The binder in this study, a nanobody, covers a patch of β-strands, nearby loops and the side of a helix on its target, the tail completion protein gp17 from Pseudomonadota (the sequence may be just one domain).

Target sequence: METALRALLASSPAVSALISDTRLQINWGVHPQGVALPALVLNVISDRDNSLHMQGTGGLWQGRVQIDCYGAVYADALALADAAIALLHGHRAAPFALILMDARRDHHDTGAADRPYRIGLDFIINYRRA

Starting nanobody: DVQLQESGGGSVQAGGSLTLSCTASGLDFRYTHMGWYRQAPGKERELIATITSRRTKYYKDSVQGRFIITRDNTGDNTKSTVTLQMNRLKPEDTAVYYCNTYDTRLVEETWGQGTRVTVSS

Predicted starting complex, target first:
Amino acid sequence: METALRALLASSPAVSALISDTRLQINWGVHPQGVALPALVLNVISDRDNSLHMQGTGGLWQGRVQIDCYGAVYADALALADAAIALLHGHRAAPFALILMDARRDHHDTGAADRPYRIGLDFIINYRRA
Amino acid sequence: DVQLQESGGGSVQAGGSLTLSCTASGLDFRYTHMGWYRQAPGKERELIATITSRRTKYYKDSVQGRFIITRDNTGDNTKSTVTLQMNRLKPEDTAVYYCNTYDTRLVEETWGQGTRVTVSS
């Protein structure tokens, strides 16, 4: 899940137009110190196997991922959030069976360097694990 | 069993309005996302609007500002009605419209049979 989701975001023309270096500015866990904005930070909230219970064949998993869209100005955080939603919401291509946005939270911060603007997105990620 | 019943399709002139309704039962709607897709002749089915169990809304850019999605859960969240109010309709909105539910716990998607919308010039 993690590698494929990051690759999907990093390969998006809309995301790449907004981020100067997708290798450095799209990260799992934390935004590295000294790395430029705007940026994406991804965190796994949960990840479970839903395939084994009743239908017999395995490999269908459901992850829940929070994607934080950071910007030095609100407009940059918003543009990233809009690009991520347009890319991910309703996405149906292997390994992803279906990605849906579940929630959006606009964090009202000052926009200082240690407190950038943030828009949090919650995604439900249904995917096949081989 | 999950049941989906769609209504409200039909023909209208450009600039007109239609309201689609989908009544769903057989799920726990506290954990069910609902939405509308459409498929125009010769095109792939496309997601146009969704509303989560927590009432977070999404609209495709081509319908933003013209379409309004709402939902109403009843029967202690055992039934739900999702509504799509379609305003300022254009000929490009002509399609079969499908109600969709996604149960986030069971990882199960259910589709309605579709309702036809025709917008004439």
């Amino acid at each position: 899940m993690e590698t494929a989701l990051r690759a999907l975001l990093a390969s998006s023309p809309a995301v790449s137009a907004l981020i100067s270096d997708t290798r450095l500015q799209i990260n799992w866990g934390v935004h590295p110190q000294g790395v430029a904005l705007p940026a994406l930070v991804l965190n796994v909230i949960s990840d479970r196997d839903n395939s084994l219970h009743m239908q017999g064949t395995g490999g269908l998993w459901q992850g829940r991922v929070q994607i934080d869209c950071y910007g030095a100005v609100y407009a940059d955080a918003l543009a990233l959030a809009d690009a991520a939603i347009a890319l991910l919401h309703g996405h149906r291509a292997a390994p992803f069976a279906l990605i849906l946005m579940d929630a959006r939270r606009d964090h009202h911060d000052t926009g200082a360097a240690d407190r950038p603007y943030r828009i949090g997105l919650d995604f439900i990620i249904n995917y096949r694990r081989a | 069993d999950v049941q989906l019943q769609e209504s409200g399709g039909g023909s209208v002139q450009a600039g007109g309005s239609l309201t689609l309704s989908c009544t769903a039962s057989g799920l726990d709607f506290r954990y069910t996302h609902m939405g509308w897709y459409r498929q125009a002749p010769g095109k792939e089915r496309e997601l146009i609007a969704t509303i989560t169990s927590r009432r977070t809304k999404y609209y495709k850019d081509s319908v933003q500002g013209r379409f309004i999605i709402t939902r109403d859960n009843t029967g202690d969240n055992t039934k739900s009605t999702v509504t799509l109010q379609m305003n300022r309709l254009k000929p490009e909105d002509t399609a079969v419209y499908y109600c969709n539910t996604y149960d986030t716990r069971l990882v199960e998607e259910t589709w309605g049979q579709g309702t036809r919308v025709t917008v004439s010039s």

Residues are numbered sequentially along each chain, without an antibody numbering scheme. Every structure and outcome here is a computer prediction, and none is a laboratory measurement. Each trial mutates the baseline, the best nanobody so far, and is compared with it. Residues belong to the nanobody unless marked as the target's.

Q: What happens with T50->I in CDR2 and Y102->F in CDR3?

A: Predicted affinity decreases sharply, and the baseline stays. T50 hydrogen-bonds to target H89, while Y102 hydrogen-bonds to target Q62 and N126 and rests against target L98 and L100. Each mutation removes a hydroxyl, but the variant cannot be placed reliably, so its contacts cannot tell us which loss matters.

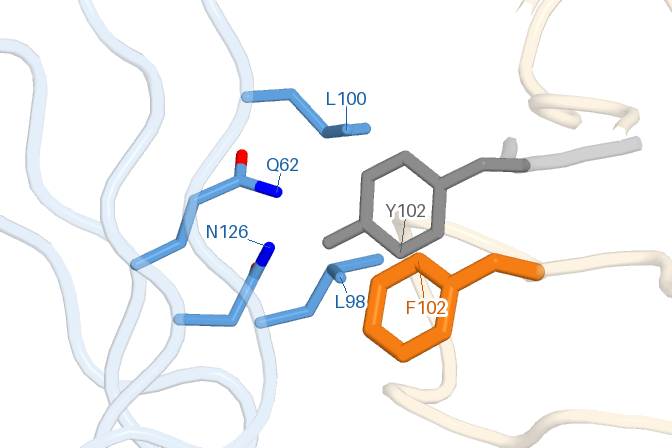
Y102->F near target Q62, L98, L100 and N126, with the old side chain gray, the new one orange and target residues blue. In every panel, a dashed line is a polar contact in that particular model; the text follows the consensus of the predictions, so the two can differ.

Q: What if Y102->F is paired with R54->K in CDR2?

A: Predicted binding is essentially unchanged, as is the baseline. Neither residue at 54 makes lasting contact with the target. F102 gives up the hydrogen bonds but keeps the ring packing, which suggests that the hydroxyl is dispensable and casts suspicion on T50->I in the previous trial.

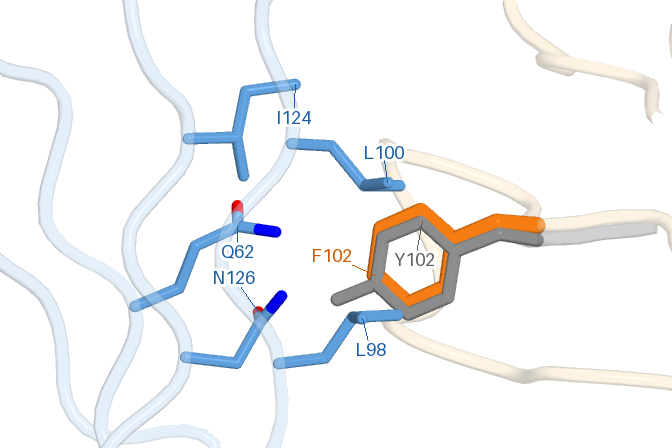
Y102->F among target Q62, L98, L100, I124 and N126.

Q: How does T52->N in CDR2 fare?

A: It outperforms the baseline in silico and is carried forward. Threonine simply lies against target D102, whereas asparagine hydrogen-bonds to its backbone, and H33 in CDR1 gains packing against the same residue. The amide seems well suited to reaching this exposed strand backbone.

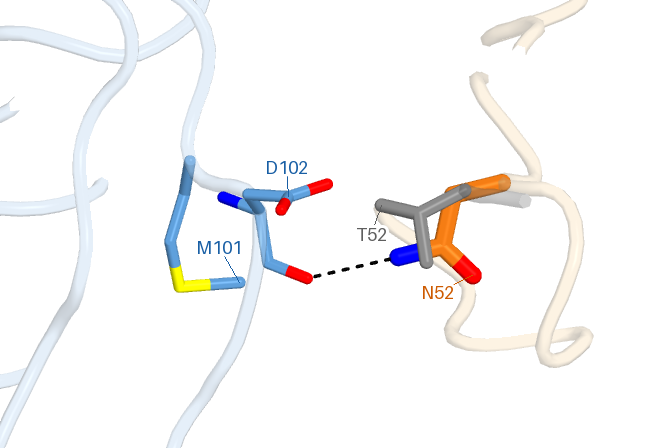
T52->N beside target M101 and D102.

Q: What does Y58->S in CDR2 do?

A: It is predicted to impair binding and is dropped. Tyrosine covers target I85 and H89, while serine reaches only H89. N52 gains a further hydrogen bond to target D102, but this apparently cannot make up for the lost nonpolar surface.

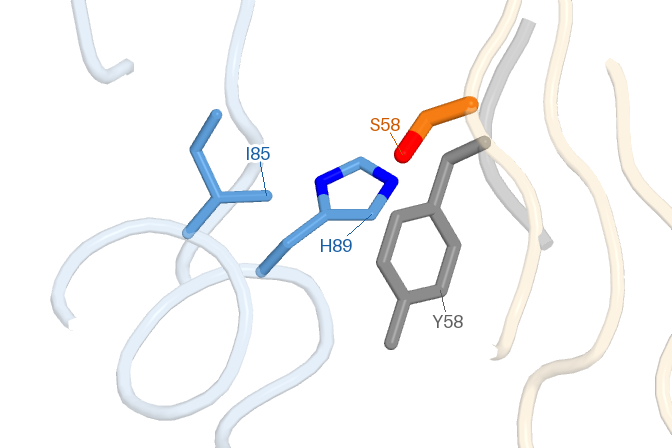
Y58->S beside target I85 and H89.

Q: What about T56->W in CDR2 with T104->S in CDR3?

A: Predicted affinity increases, and both mutations join the baseline. T56 only grazes target M101, but the broad tryptophan ring spreads over target I85, H89 and M101. S104 keeps the backbone hydrogen bond to target Q62 and loses contact with target I124. Added nonpolar burial at 56 is a plausible cause, though neither mutation is tested alone.

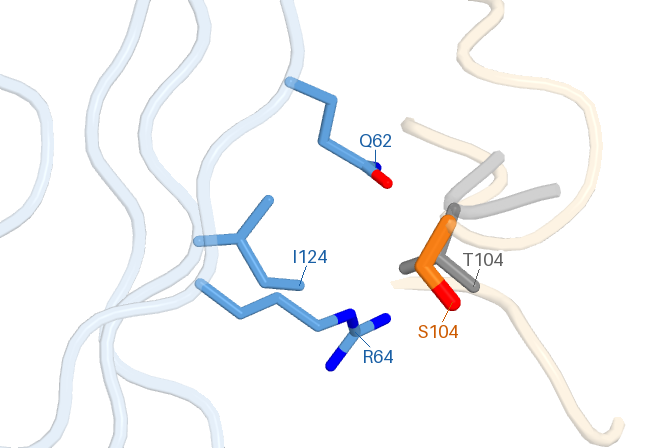
T104->S near target Q62, R64 and I124.

Q: How does Y102->W compare?

A: The variant is a poorer predicted binder and is set aside. Tryptophan still meets target L98, L100 and N126, but loses contact with target I124 and the hydrogen bonds to target Q62 and N126. H33 also loses its hydrogen bond to target D102. Since phenylalanine manages without the hydroxyl, the larger ring's fit is the likelier problem.

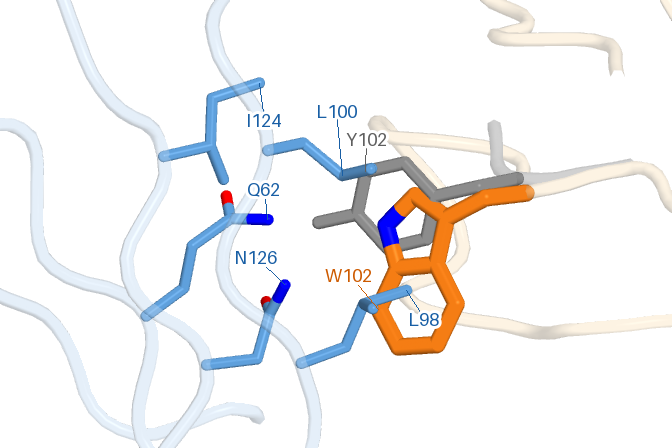
Y102->W among target Q62, L98, L100, I124 and N126.

Q: What follows from N52->S and R54->D, both in CDR2?

A: The pair underperforms in silico, so the baseline stands. Serine preserves the hydrogen bond to the backbone of target D102, though H33 no longer packs against that residue. Position 54 only brushes target D102 and A103, before and after. A new negative charge near the target's aspartate may be unfavorable, but the contacts offer no clear explanation.

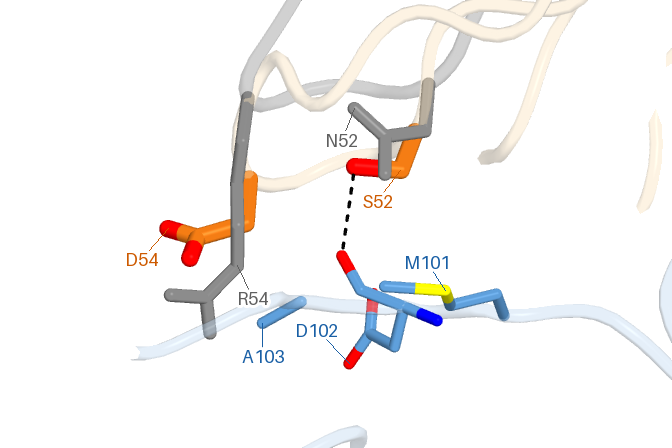
N52->S and R54->D near target M101, D102 and A103.

Q: And Y58->V?

A: Predicted affinity holds about level, and Y58 stays. Valine keeps contact with target H89 and trades target I85 for M101. W56 lets go of target I85 and H89, while H33, T50 and N52 gain contacts. A smaller nonpolar residue seems workable here because its neighbors can adjust.

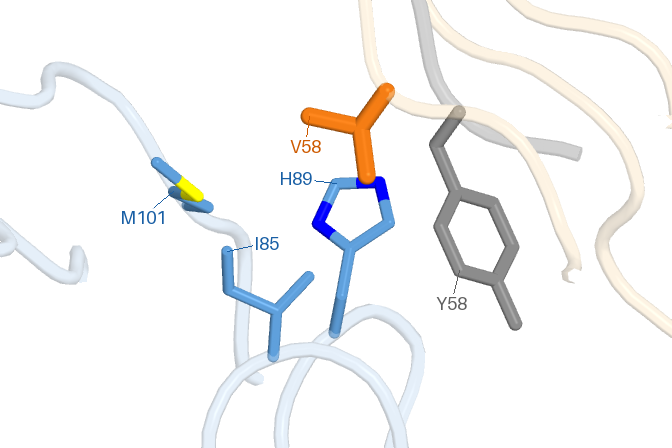
Y58->V near target I85, H89 and M101.

Q: What comes of N52->V together with E109->A in CDR3?

A: Predicted binding is greatly impaired, and neither mutation is kept. In the baseline, N52 hydrogen-bonds to the backbone of target D102 and E109 forms a salt bridge with target R92. Nonpolar side chains can do neither job. No trustworthy pose emerges, and either loss or both could be responsible.

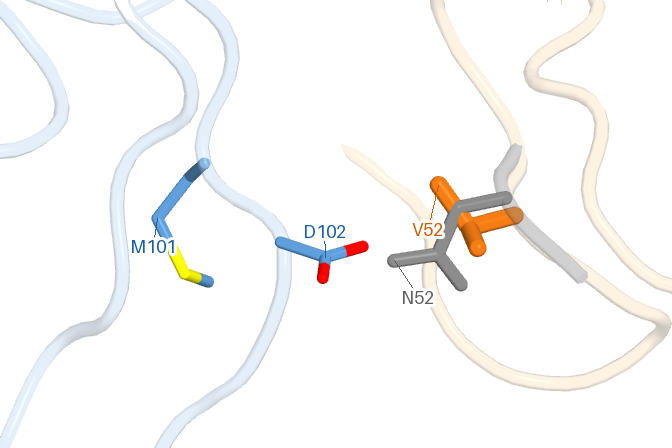
N52->V near target M101 and D102, with the variant overlaid on the earlier design's pose.

Q: How do W56->Y and Y102->W perform together?

A: They underperform badly in silico and are discarded. Y56 retains target M101 but loses target I85 and H89. W102 again lacks tyrosine's hydrogen bonds and its contact with target I124, and R54 now sits near the like-charged target R64. The decrease exceeds that of Y102->W alone, suggesting that tryptophan's wider coverage at 56 matters.

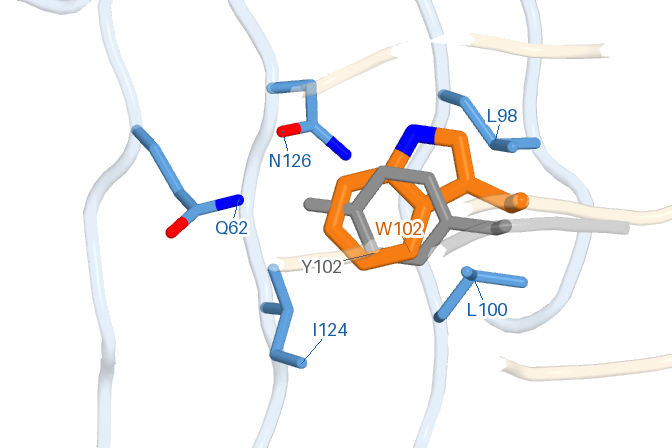
Y102->W with target Q62, L98, L100, I124 and N126.

Q: What is the effect of E109->Q?

A: Predicted affinity decreases steeply, so E109 remains. Glutamine still hydrogen-bonds to target R92 and even packs against target L98, but it cannot form the salt bridge. Because the two side chains are so alike in shape, this points to the negative charge as the important feature.

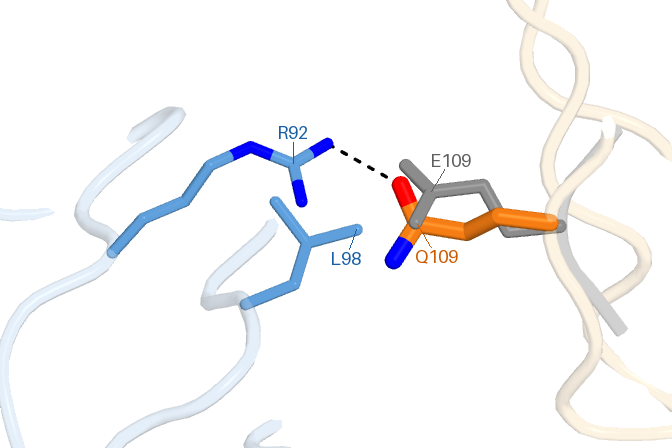
E109->Q beside target R92 and L98.

Q: What happens with H33->F in CDR1 and S104->K in CDR3?

A: This variant is a better predicted binder and becomes the baseline. F33 gives up histidine's hydrogen bond to target D102 but extends its packing from target L100 and D102 to M101 and I124. K104 keeps the backbone bond to target Q62, lies against target I124 and forms a salt bridge with target D102, despite the positive target R64 nearby. The pair may divide the work, with the ring covering nonpolar surface and the lysine serving the aspartate, but their separate contributions are unknown.

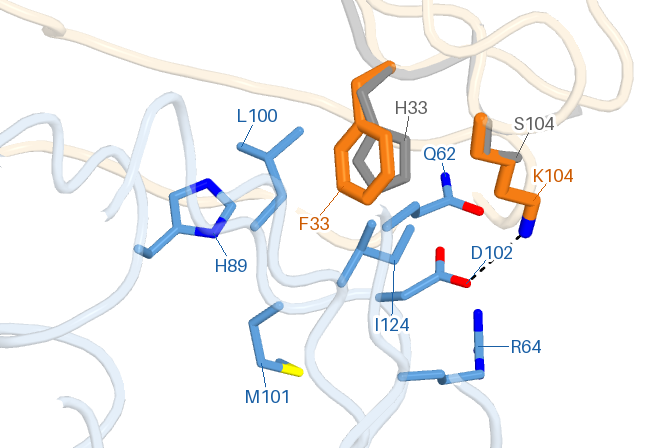
H33->F and S104->K near target Q62, R64, L100, M101, D102 and I124.

Q: How does Y58->Q fare?

A: It is predicted to impair binding and is not adopted. Like serine, glutamine keeps target H89 and loses target I85. Valine also loses that contact without a net cost, so the likelier lesson is that this spot prefers a hydrophobic side chain.

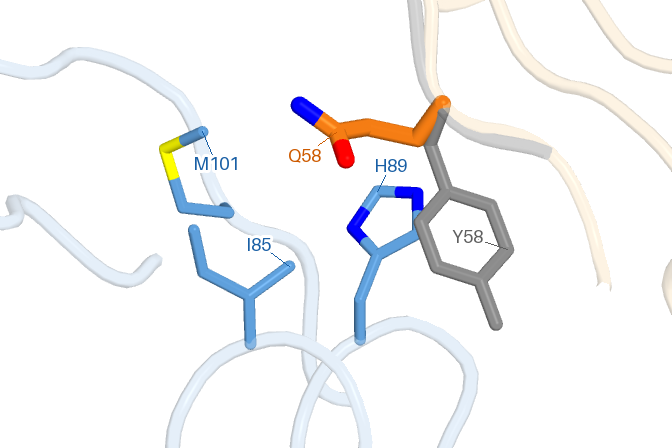
Y58->Q near target I85, H89 and M101.

Q: What about E109->P?

A: The variant is a far poorer predicted binder, and the baseline holds. Proline cannot form the salt bridge to target R92 and may also distort the CDR3 backbone. The model finds no dependable pose in which to check this.

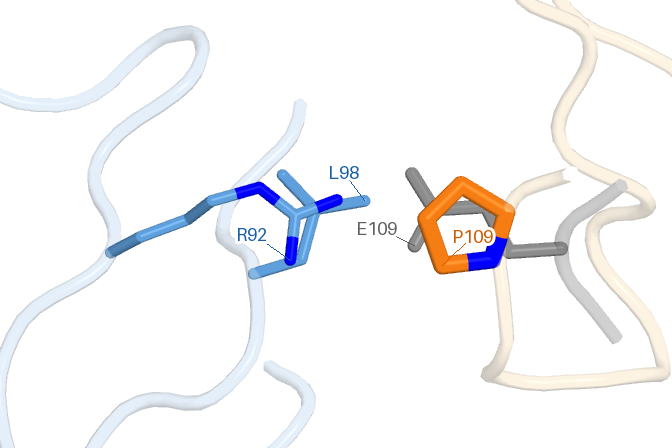
E109->P near target R92 and L98.

Q: What do T50->D and Y102->H do together?

A: Predicted affinity decreases greatly, and both are left behind. D50 still hydrogen-bonds to target H89 and also packs against it. H102 keeps target L98 and L100 but loses target Q62, I124 and N126, and neighboring CDR3 contacts shift. Burying a charge at 50 could be costly, as could a smaller, more polar ring at 102, and this trial cannot separate them.

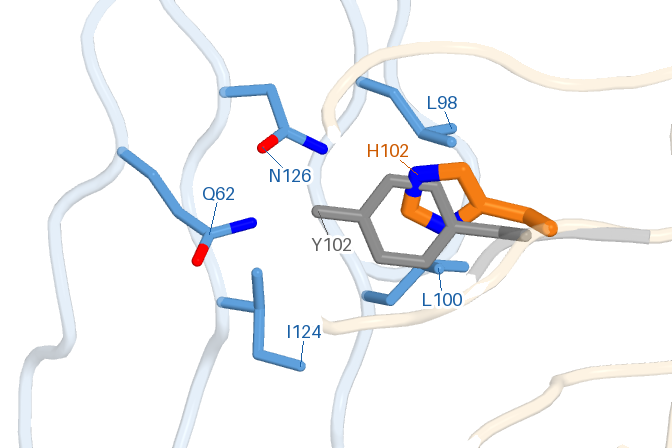
Y102->H among target Q62, L98, L100, I124 and N126.

Q: What if N52->L is combined with E109->R?

A: The combination falls far below the baseline in silico and is dropped. Leucine's side chain cannot hydrogen-bond to the backbone of target D102, and arginine puts a positive charge where glutamate pairs with target R92. Repulsion is plausible but remains an inference, as the variant's placement is uncertain.

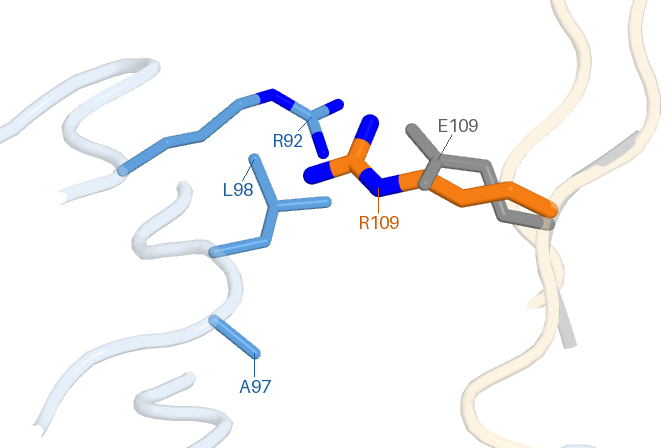
E109->R near target R92, A97 and L98, with the variant overlaid on the earlier design's pose.

Q: How do Y102->L and K104->T, both in CDR3, compare?

A: They are predicted to impair binding, and the baseline is retained. Leucine only skims target L98, L100 and N126, without tyrosine's hydrogen bonds. T104 makes backbone hydrogen bonds to target Q62 and R64 but loses the salt bridge to target D102, and F33 withdraws from target M101 and I124. Thinner packing and the lost charge pair may both contribute.

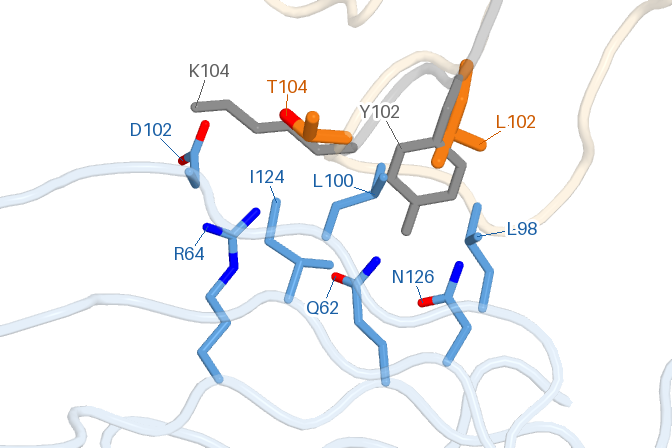
Y102->L and K104->T near target Q62, R64, L98, L100, D102, I124 and N126.

The best design overall carries H33->F, T52->N, T56->W and T104->K, the last by way of serine. It is a far better predicted binder than the starting nanobody, and its interface is modelled with confidence.

Final nanobody: DVQLQESGGGSVQAGGSLTLSCTASGLDFRYTFMGWYRQAPGKERELIATINSRRWKYYKDSVQGRFIITRDNTGDNTKSTVTLQMNRLKPEDTAVYYCNTYDKRLVEETWGQGTRVTVSS

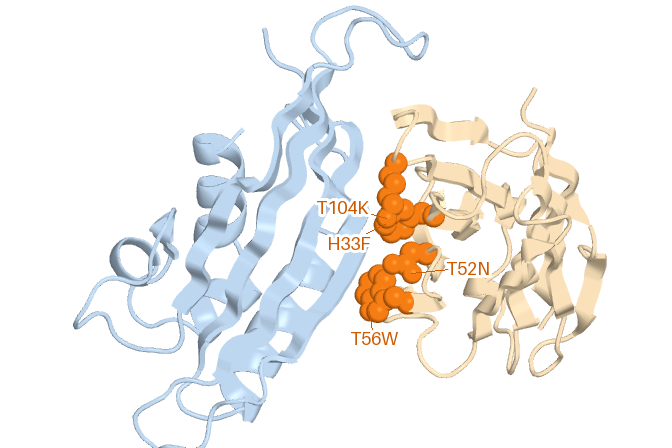
The final complex, with the target pale blue, the nanobody pale orange and the side chains that differ from the start as orange spheres.

Q: What does this target want from a binder?

A: The predictions favor hydrophobic coverage held in place by well-matched polar groups. The clearest preference is for a negative charge at 109 facing target R92, which framework Y37 also hydrogen-bonds. Position 102 favors tyrosine or phenylalanine over target L98 and L100. Around target I85, H89 and M101, the predictions favor tryptophan at 56 and a hydrophobic residue, tyrosine or valine, at 58, while T50 and framework L47 also meet target H89. Asparagine at 52 suits the backbone of target D102. Phenylalanine at 33 and lysine at 104 are favored as a pair, covering target L100, M101 and I124 and complementing the charge of target D102.

The predictions argue against removing the charge at 109, putting serine or glutamine at 58, or enlarging 102 to tryptophan. Replacing T50, making 52 nonpolar, and placing histidine or leucine at 102 also look risky, although those mutations appear only alongside others.